# Substitutions in an antibody Fv against a Hyphomicrobium DUF3572 protein

The target is a DUF3572 domain-containing protein from an unclassified Hyphomicrobium, possibly just one domain of it.

Target sequence: MQSDRAESIGVSALLFLAGETDRLVRFLTLTGLGPAELRAESRSPRILAAVLEHLLQDESLLLVFCASDSVPPEDIAPARRLLAEIAGEIDDPEFSA

Starting Fv, with the heavy chain (HC) and light chain (LC) each numbered sequentially: VH: QVQLQESGAEVMKPGASVKISCKATGYTFTDYAIEWVKQRPGHGLEWIGEIYPEDGKTYYNEKFKGKATFTADTSSNTAYMQLSSLTSEDSAVYYCARAQGPFAYWGQGTTLTVSS VL: DIELTQSPATLSVTPGDSVSLSCRASQSDVVFMHWYQQKSHESPRLLIKYDDILESGIPSRFSGSGSGTDFTLSINSVETEDFGMYFCQQTTSYPLTFGGGTKLEIK

Computed backbone of the complex, before any changes:
């Protein structure tokens, strides 16, 4: 999977969650993220990986997202894994390129 | 085409109740929340609450708890808002809207006049 | 409740002017801001969603931005059809709230 596609899927998933207040509030509550933190880092690989992880733990919500945004469900786990890997590189200066 | 058609204007006496309808066409009614908004001259837009027609879950602005009650009829693709114990403060235009992200589609508005 | 403060309350301009409308959130509680236009005797019309995404069918002279608690709707070269009310809205937390509005009127 390409990093650009993983980022695109992550952003689409974030906007999907933010598109209904019930979904966004549940995401913030379950992840412990604050709204200010989410706003400041909404495009960061760490935040986008957390969004996809949230969907992977809720199959019915995952399937609604995938249908609404035309994303194959099988692409979600690889996208999350790549974003988490990128976030690990950013958080560890010795491995930063 | 997505359309939300509200019921017609109402003139009511204080203490009465009214039920405003919002008929949805052009999309799958159970896929999106229906939002209700109040607008009085000089007071801008106030969110009353929302209903998710799939399971009937509702969220109310605390200011409107006890005033507004939402229902949805999935067989007729129609959402309803009942306003009880009407006072002159309830005189306003009432909108329904569909959330898709923010409120992308709005009904035409229902004017409610409460007068003695 | 998240309060949204819009300023100015009224903005008088000549067609062709470029303008910015301000919306300030009471705290850093708002993830994304949405913007609506409302002309006299009409329902609100969505213009900008998620800070800066233009709704389909909205002219490109409209744009949005946000930084911290400050959000801005910009209109590049105002046209006569742009006069009316503008509202910001947050959908991050219950209750959902709108700003008090800015009236854009002809000078």
């Amino acid at each position: 999977m390409q990093s650009d596609r993983a980022e695109s899927i992550g952003v689409s998933a974030l906007l999907f969650l933010a598109g209904e207040t019930d979904r966004l509030v549940r995401f913030l509550t379950l992840t412990g993220l604050g709204p200010a933190e989410l706003r400041a880092e909404s495009r960061s690989p760490r935040i986008l990986a957390a969004v996809l992880e949230h969907l992977l733990q809720d199959e019915s919500l995952l399937l609604v997202f995938c249908a609404s945004d035309s994303v194959p469900p099988e692409d979600i786990a690889p996208a999350r894994r790549l974003l988490a890997e990128i976030a690990g590189e950013i958080d560890d200066p010795e491995f930063s390129a | 085409q997505v359309q939300l058609q509200e019921s017609g204007a109402e003139v009511m006496k204080p203490g009465a109740s009214v039920k405003i309808s919002c008929k949805a066409t052009g999309y799958t009614f159970t896929d999106y929340a229906i939002e209700w908004v109040k607008q009085r001259p000089g007071h801008g837009l106030e969110w009353i609450g929302e209903i998710y027609p799939e399971d009937g879950k509702t969220y109310y602005n605390e200011k409107f708890k006890g005033k507004a009650t939402f229902t949805a009829d999935t067989s007729s693709n129609t959402a309803y808002m009942q306003l009880s114990s009407l006072t002159s403060e309830d005189s306003a235009v009432y909108y329904c809207a569909r959330a898709q992200g923010p409120f992308a589609y709005w009904g035409q508005g229902t004017t409610l006049t409460v007068s003695s | 409740d998240i309060e949204l403060t819009q300023s100015p309350a009224t903005l008088s301009v000549t067609p062709g002017d470029s303008v910015s409308l301000s919306c300030r959130a009471s705290q850093s509680d708002v993830v994304f801001m949405h913007w609506y236009q409302q002309k006299s005797h009409e329902s609100p019309r969505l213009l900008i969603k998620y800070d800066d995404i233009l709704e389909s069918g909205i002219p490109s002279r409209f744009s949005g931005s946000g930084s911290g608690t400050d959000f801005t709707l910009s209109i590049n070269s105002v046209e006569t059809e742009d006069f009316g009310m503008y509202f910001c809205q947050q959908t991050t937390s219950y209750p959902l709230t709108f700003g008090g509005g800015t009236k854009l009127e002809i000078k």

None of these antibodies was made or assayed, so every structure and binding effect below is a prediction.

Design 1. LC V31I ranked worse than the starting Fv. The valine in CDR-L1 had rested against target P35 and L38, with a backbone hydrogen bond to R39. Isoleucine kept all of this and added packing against R39. Elsewhere, HC Y52 gained a hydrogen bond to target D22, while LC Y50 lost contact with target A18. The extra methyl group may have nudged an already snug fit. The starting Fv remained the working design.

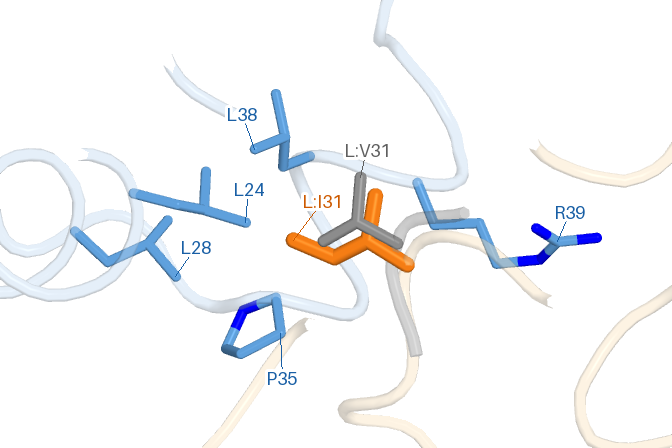
LC V31I near target P35, L38 and R39, with the old side chain in gray, the new one in orange and target residues in blue. Each close-up shows one of several predicted models, with close polar atoms joined by dashes; the text counts only contacts that most of the models share.

Design 2. With HC Y59D + LC V30K + LC S93L, predicted binding was sharply reduced, and no reliable complex emerged. HC Y59 had leaned on target D22 and hydrogen-bonded to it, so aspartate would bring like charges together. Lysine at LC 30 risked a similar repulsion from target R39, which the valine had only grazed. LC S93 had been in faint contact with target T21 and V25. Any of the substitutions could have been responsible, and none was kept.

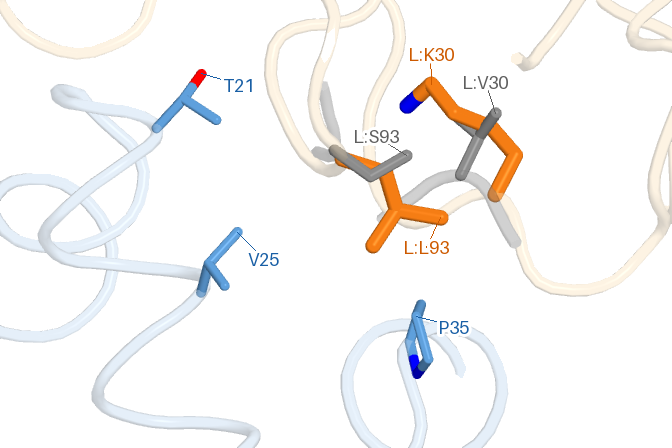
LC V30K and LC S93L with target T21, V25 and P35.

Design 3. LC T92Y had a large negative predicted effect. The threonine in CDR-L3 had fitted against target L24 and P35, and with tyrosine the antibody could not be placed convincingly. An aromatic ring was probably too big for that space.

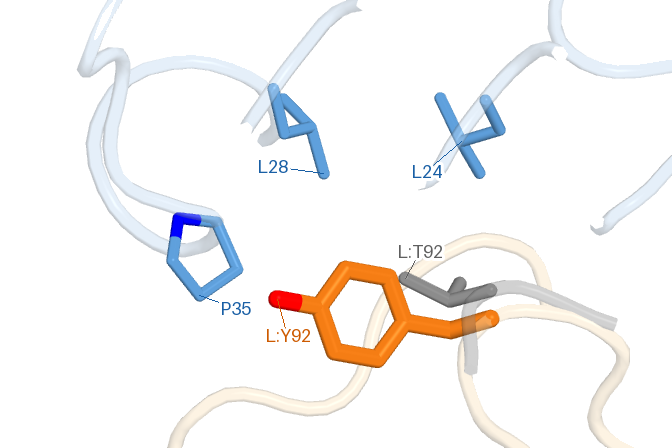
LC T92Y beside target L24, L28 and P35.

Design 4. HC Y52H + LC Y50W + LC Y94W left predicted binding essentially unchanged. Histidine only brushed target E20 and D22, where HC Y52 had packed, and HC Y59 lost its packing against D22. Tryptophan at LC 50 gave up the hydrogen bond to the target L15 backbone but covered L15, A18 and now G19. Tryptophan at LC 94 stayed against target T21 and D22, losing V25 and the hydrogen bond to the D22 backbone. The tyrosine hydroxyls thus looked dispensable, although gains and losses may have cancelled. The working design did not change.

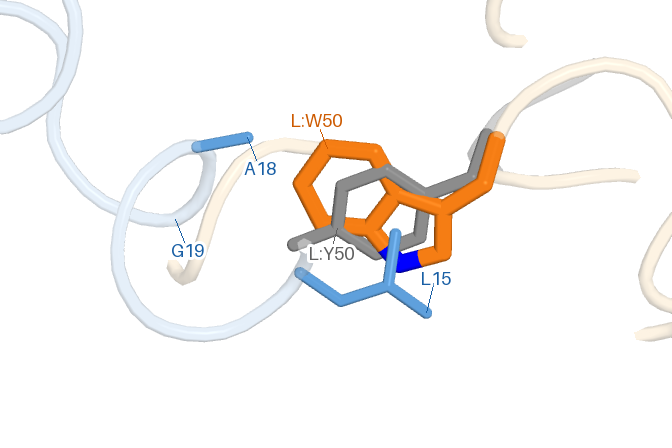
LC Y50W with target L15, A18 and G19.

Design 5. HC Q100L + LC S93F + LC Y94G ranked far worse and gave no dependable binding pose. HC Q100 had made no lasting contact, and LC S93 very little. LC Y94, however, had spread across target T21, D22 and V25. Removing its ring is the most obvious suspect, though the other substitutions may have contributed.

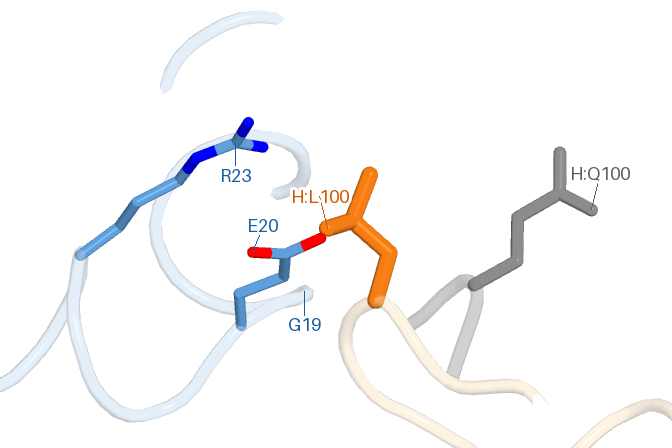
HC Q100L, with the variant laid onto the earlier pose, near target G19, E20 and R23.

Design 6. For LC D29I, predicted binding fell steeply, and the model no longer settled on a complex. The aspartate had only skimmed target P35, so its contacts do not explain the loss. It may have helped shape CDR-L1 in a way that a branched, nonpolar residue could not.

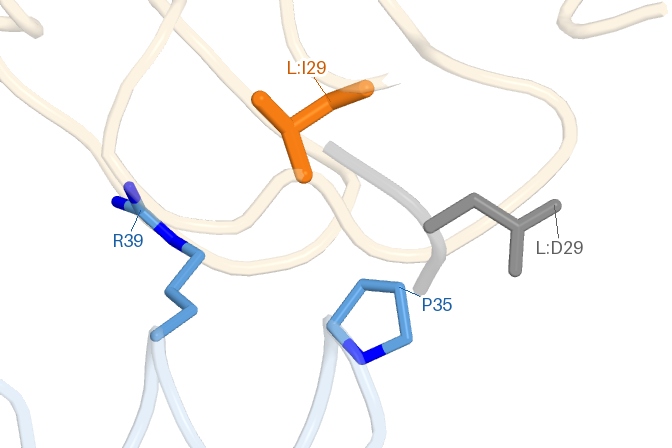
LC D29I, overlaid on the earlier pose, with target P35 and R39.

Design 7. The predicted effect of LC F32I was strongly negative. Phenylalanine had lain against L14, L15 and A18, a hydrophobic patch on a target helix, and isoleucine produced no trustworthy pose. Being nonpolar was apparently not enough here without the reach and flat face of the ring.

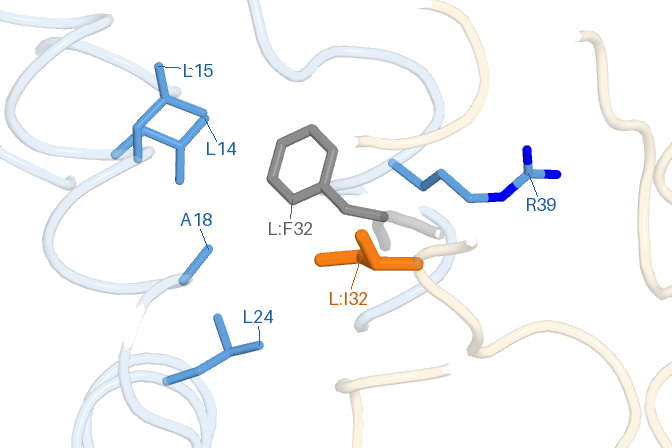
LC F32I near target L14, L15 and A18.

Design 8. HC I34M + HC Q100N + LC T92S improved predicted binding. Neither residue at HC 34 made steady contact with the target, while asparagine brought HC 100 just within reach of target G19. Serine at LC 92 traded the threonine's packing against target L24 and P35 for light contact with T21, L24 and V25. Alongside design 3, this suggested that LC 92 suits a small residue, but no single substitution can take the credit. All three were carried into the new working design.

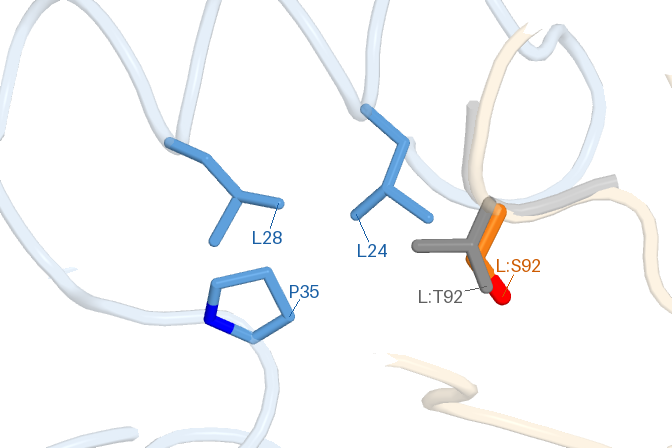
LC T92S beside target L24, L28 and P35.

Design 9. HC G101Q ranked better and became the working design. The glycine in CDR-H3 had formed a backbone-to-backbone hydrogen bond with target G19, which the glutamine merely grazed. The gains lay elsewhere. The HC A33 backbone hydrogen-bonded to target E20, and target D22 picked up a salt bridge from HC K57 and a hydrogen bond from HC Y59, although HC Y52 lost its packing against E20. The benefit probably came from the heavy chain settling differently on these acidic residues.

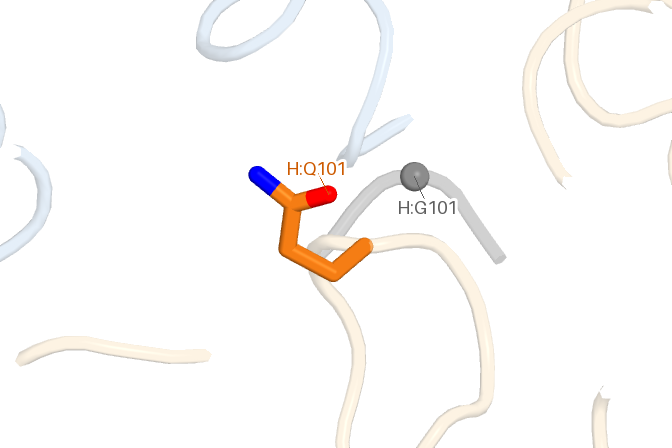
HC G101Q, with the old binder laid onto the new pose and no target residue close enough to be drawn.

Design 10. HC Y52R had a positive predicted effect. The tyrosine in CDR-H2 had rested against target D22 and hydrogen-bonded to its backbone. Arginine formed a salt bridge with the D22 side chain instead, and HC A33 gained packing against target E20. A long, positively charged residue is a natural partner for this acidic patch, which likely explains the gain. The substitution joined the working design.

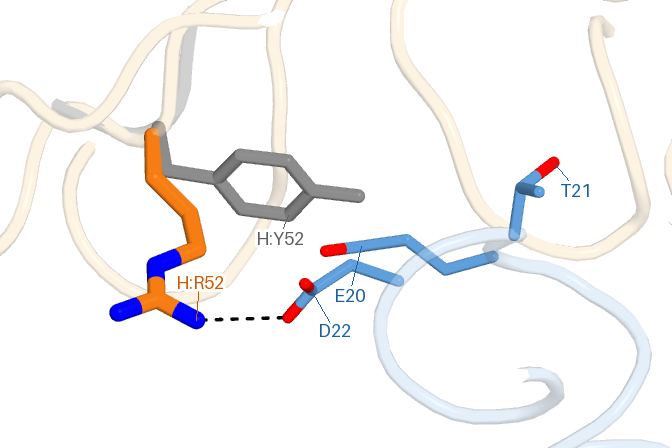
HC Y52R with target E20, T21 and D22.

Design 11. Predicted binding was greatly reduced by LC F32H. Phenylalanine had still been covering target L15 and A18, and histidine left the complex without a credible arrangement. Its ring is flat but smaller and more polar. Together with design 7, this implied that the site needs both the shape and the hydrophobicity of phenylalanine.

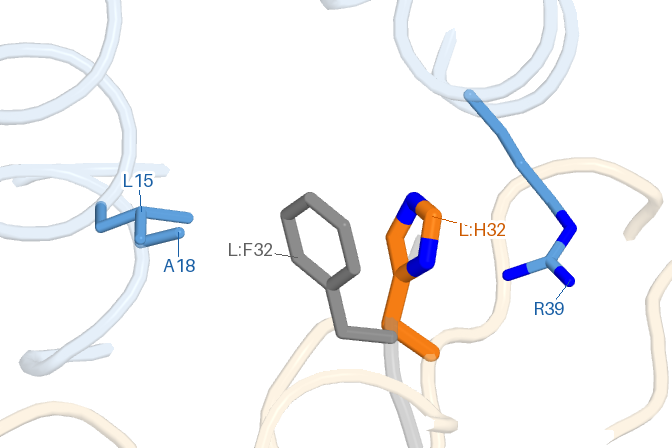
LC F32H, placed on the earlier pose, near target L15, A18 and R39.

Design 12. HC N100Q ranked about level with the working design. By this stage, HC N100 was making a backbone-to-backbone hydrogen bond with target G19. Glutamine preserved it and also reached target F16, to no clear advantage. A bond made through the main chain can plausibly survive either amide side chain. Asparagine stayed.

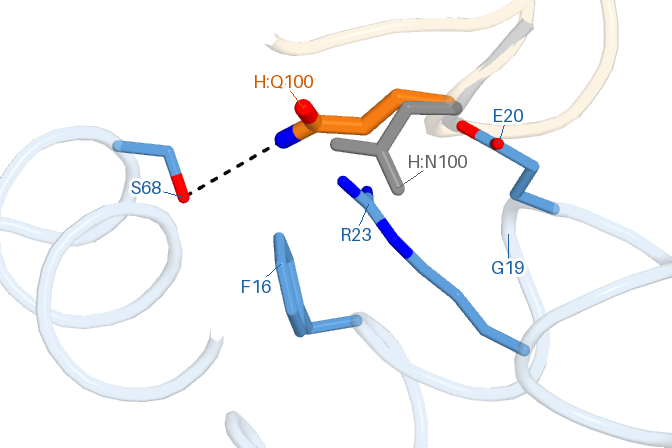
HC N100Q among target F16, G19, E20 and R23.

Design 13. HC N100F + LC D29N + LC Y50K ranked much worse, with no well-defined complex. LC Y50 had covered target L15, A18 and G19 and hydrogen-bonded to the L15 backbone, so lysine would put a charge on a largely nonpolar surface. Phenylalanine added bulk at the HC 100 link to target G19, and asparagine removed the charge from LC 29, which now sat against target P35. These effects could not be separated.

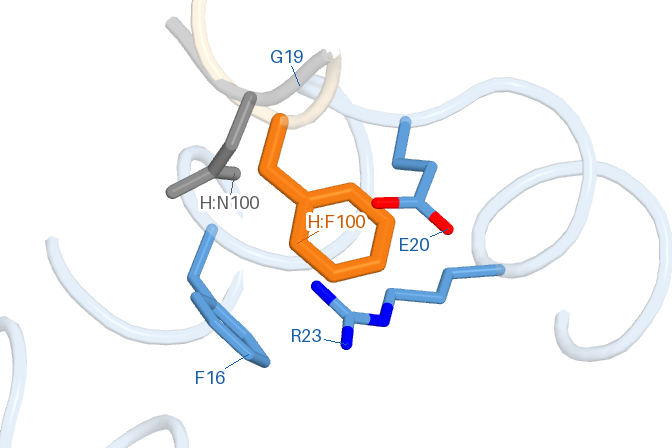
HC N100F, superimposed on the earlier pose, with target F16, G19, E20 and R23.

Design 14. The predicted effect of LC V30L + LC Y50T + LC L96I was negative. Leucine at LC 30 made only glancing contact with the target, adding P35 to R39, and isoleucine at LC 96 met target T21 as leucine had. Threonine at LC 50 kept target L15 but lost A18, G19 and the hydrogen bond. Nearby, LC I53 took up contact with L15 as LC F32 let go of it, and LC V31 shifted its packing from target R39 to L24. The missing ring seemed the likeliest cause, though this design did not isolate it.

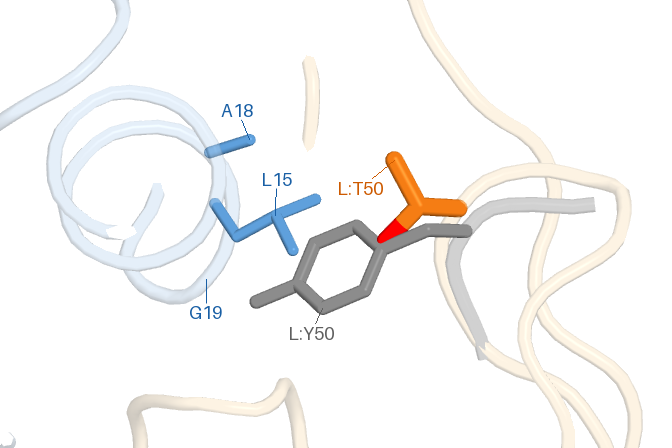
LC Y50T with target L15, A18 and G19.

Design 15. With LC V31L + LC S93Y + LC Y94G, predicted binding dropped heavily and the pose became uncertain. The set enlarged the valine lying against target P35, L38 and R39, put a ring where serine had scarcely met target T21 and V25, and stripped away the tyrosine covering T21, D22 and V25. The result echoed designs 1 and 5, without showing which substitution mattered most.

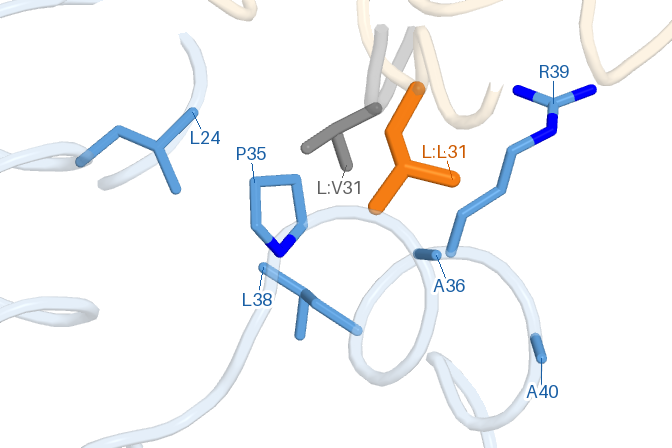
LC V31L, laid onto the earlier pose, near target L24, P35, L38 and R39.

Design 16. LC D29N + LC F32R + LC D51F ranked far below the working design, and no convincing complex was found. Arginine replaced the ring against target L15 and A18 with a charged side chain, while phenylalanine at LC 51 could not keep the aspartate's salt bridge to target R39. Either might have been enough, and the change at LC 29, beside target P35, may have added to the damage.

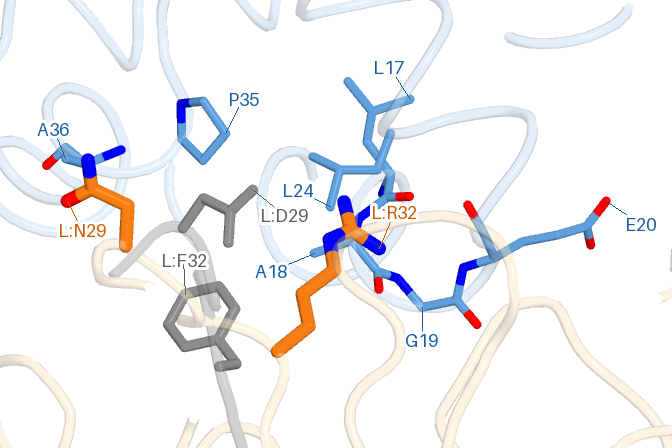
LC F32R and LC D29N, overlaid on the earlier pose, with target A18, L24 and P35.

Design 17. HC E50P + LC F32P + LC D51F had a strongly negative predicted effect and yielded no reliable pose. The ring against target L15 and A18 and the acidic partner of target R39 were again removed together. HC E50 had hardly contacted target D22, but prolines there and at LC 32 could also have distorted the antibody backbone.

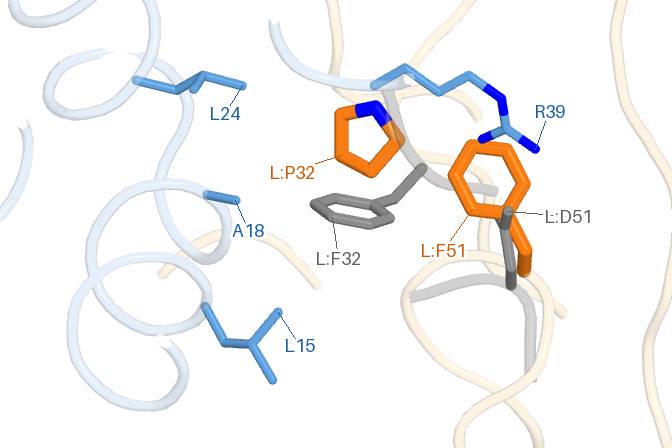
LC F32P and LC D51F, placed on the earlier pose, with target L15, A18 and R39.

Design 18. LC Y50V reduced predicted binding. Like threonine in design 14, valine reached only target L15, giving up A18, G19 and the hydrogen bond. Once more LC I53 made contact with L15 and LC F32 lost it. Since tryptophan had been tolerated in design 4, a broad aromatic face probably matters more here than the hydroxyl. The tyrosine was retained.

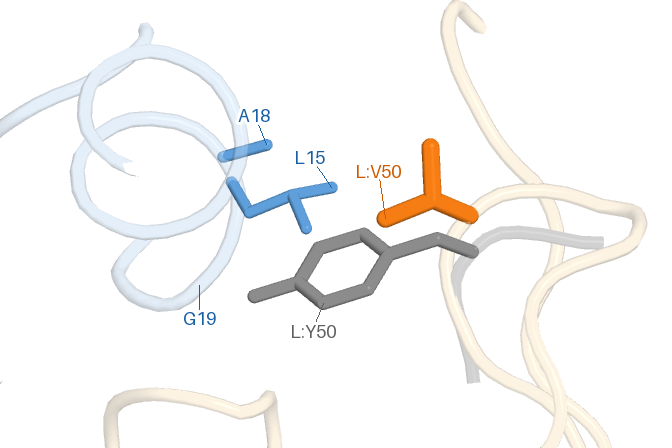
LC Y50V with target L15, A18 and G19.

The best overall was design 10, which carried HC I34M + HC Y52R + HC Q100N + HC G101Q + LC T92S. It ranked far better than the starting Fv, and its interface was modelled with confidence.

Final sequence: VH: QVQLQESGAEVMKPGASVKISCKATGYTFTDYAMEWVKQRPGHGLEWIGEIRPEDGKTYYNEKFKGKATFTADTSSNTAYMQLSSLTSEDSAVYYCARANQPFAYWGQGTTLTVSS VL: DIELTQSPATLSVTPGDSVSLSCRASQSDVVFMHWYQQKSHESPRLLIKYDDILESGIPSRFSGSGSGTDFTLSINSVETEDFGMYFCQQTSSYPLTFGGGTKLEIK

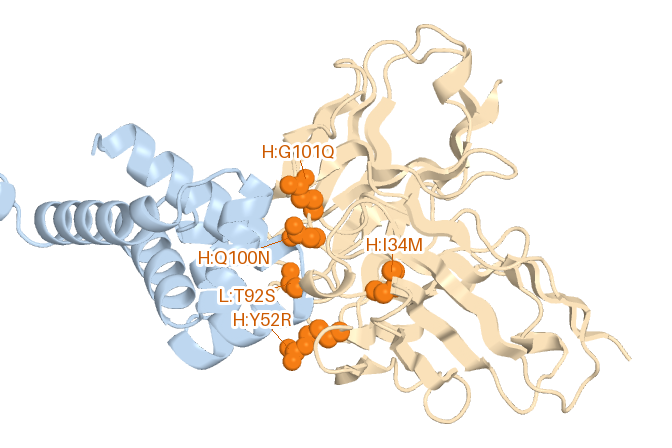
The whole final complex, with the target in pale blue, the binder in pale orange and side chains that differ from the start as orange spheres.

For this target, the predictions favor aromatic cover over the helical surface at L15, A18 and G19, supplied by phenylalanine at LC 32 and tyrosine, or possibly tryptophan, at LC 50. They also favor an aromatic residue at LC 94 across target T21, D22 and V25, though that evidence comes only from combined substitutions. Near target L24, P35 and L38, compact side chains did best, with valine at LC 31 and serine or threonine at LC 92.

The charged parts of the target were best met by opposite charges and hydrogen bonds. Target D22 paired with HC R52 and HC Y59, while target R39 paired with LC D51 and the backbones of LC V31 and LC G66. Main-chain hydrogen bonds from HC A33, HC N100 and LC T91 held target E20, G19 and T21, respectively. Glutamine was preferred to glycine at HC 101, and aspartate was worth keeping at LC 29, although neither made extensive contact.

The predictions argue against losing the light chain's aromatic rings, adding bulk at LC 31 or LC 92, and putting isoleucine at LC 29. More tentatively, they also disfavor placing an acid beside target D22 or leaving target R39 without its salt bridge.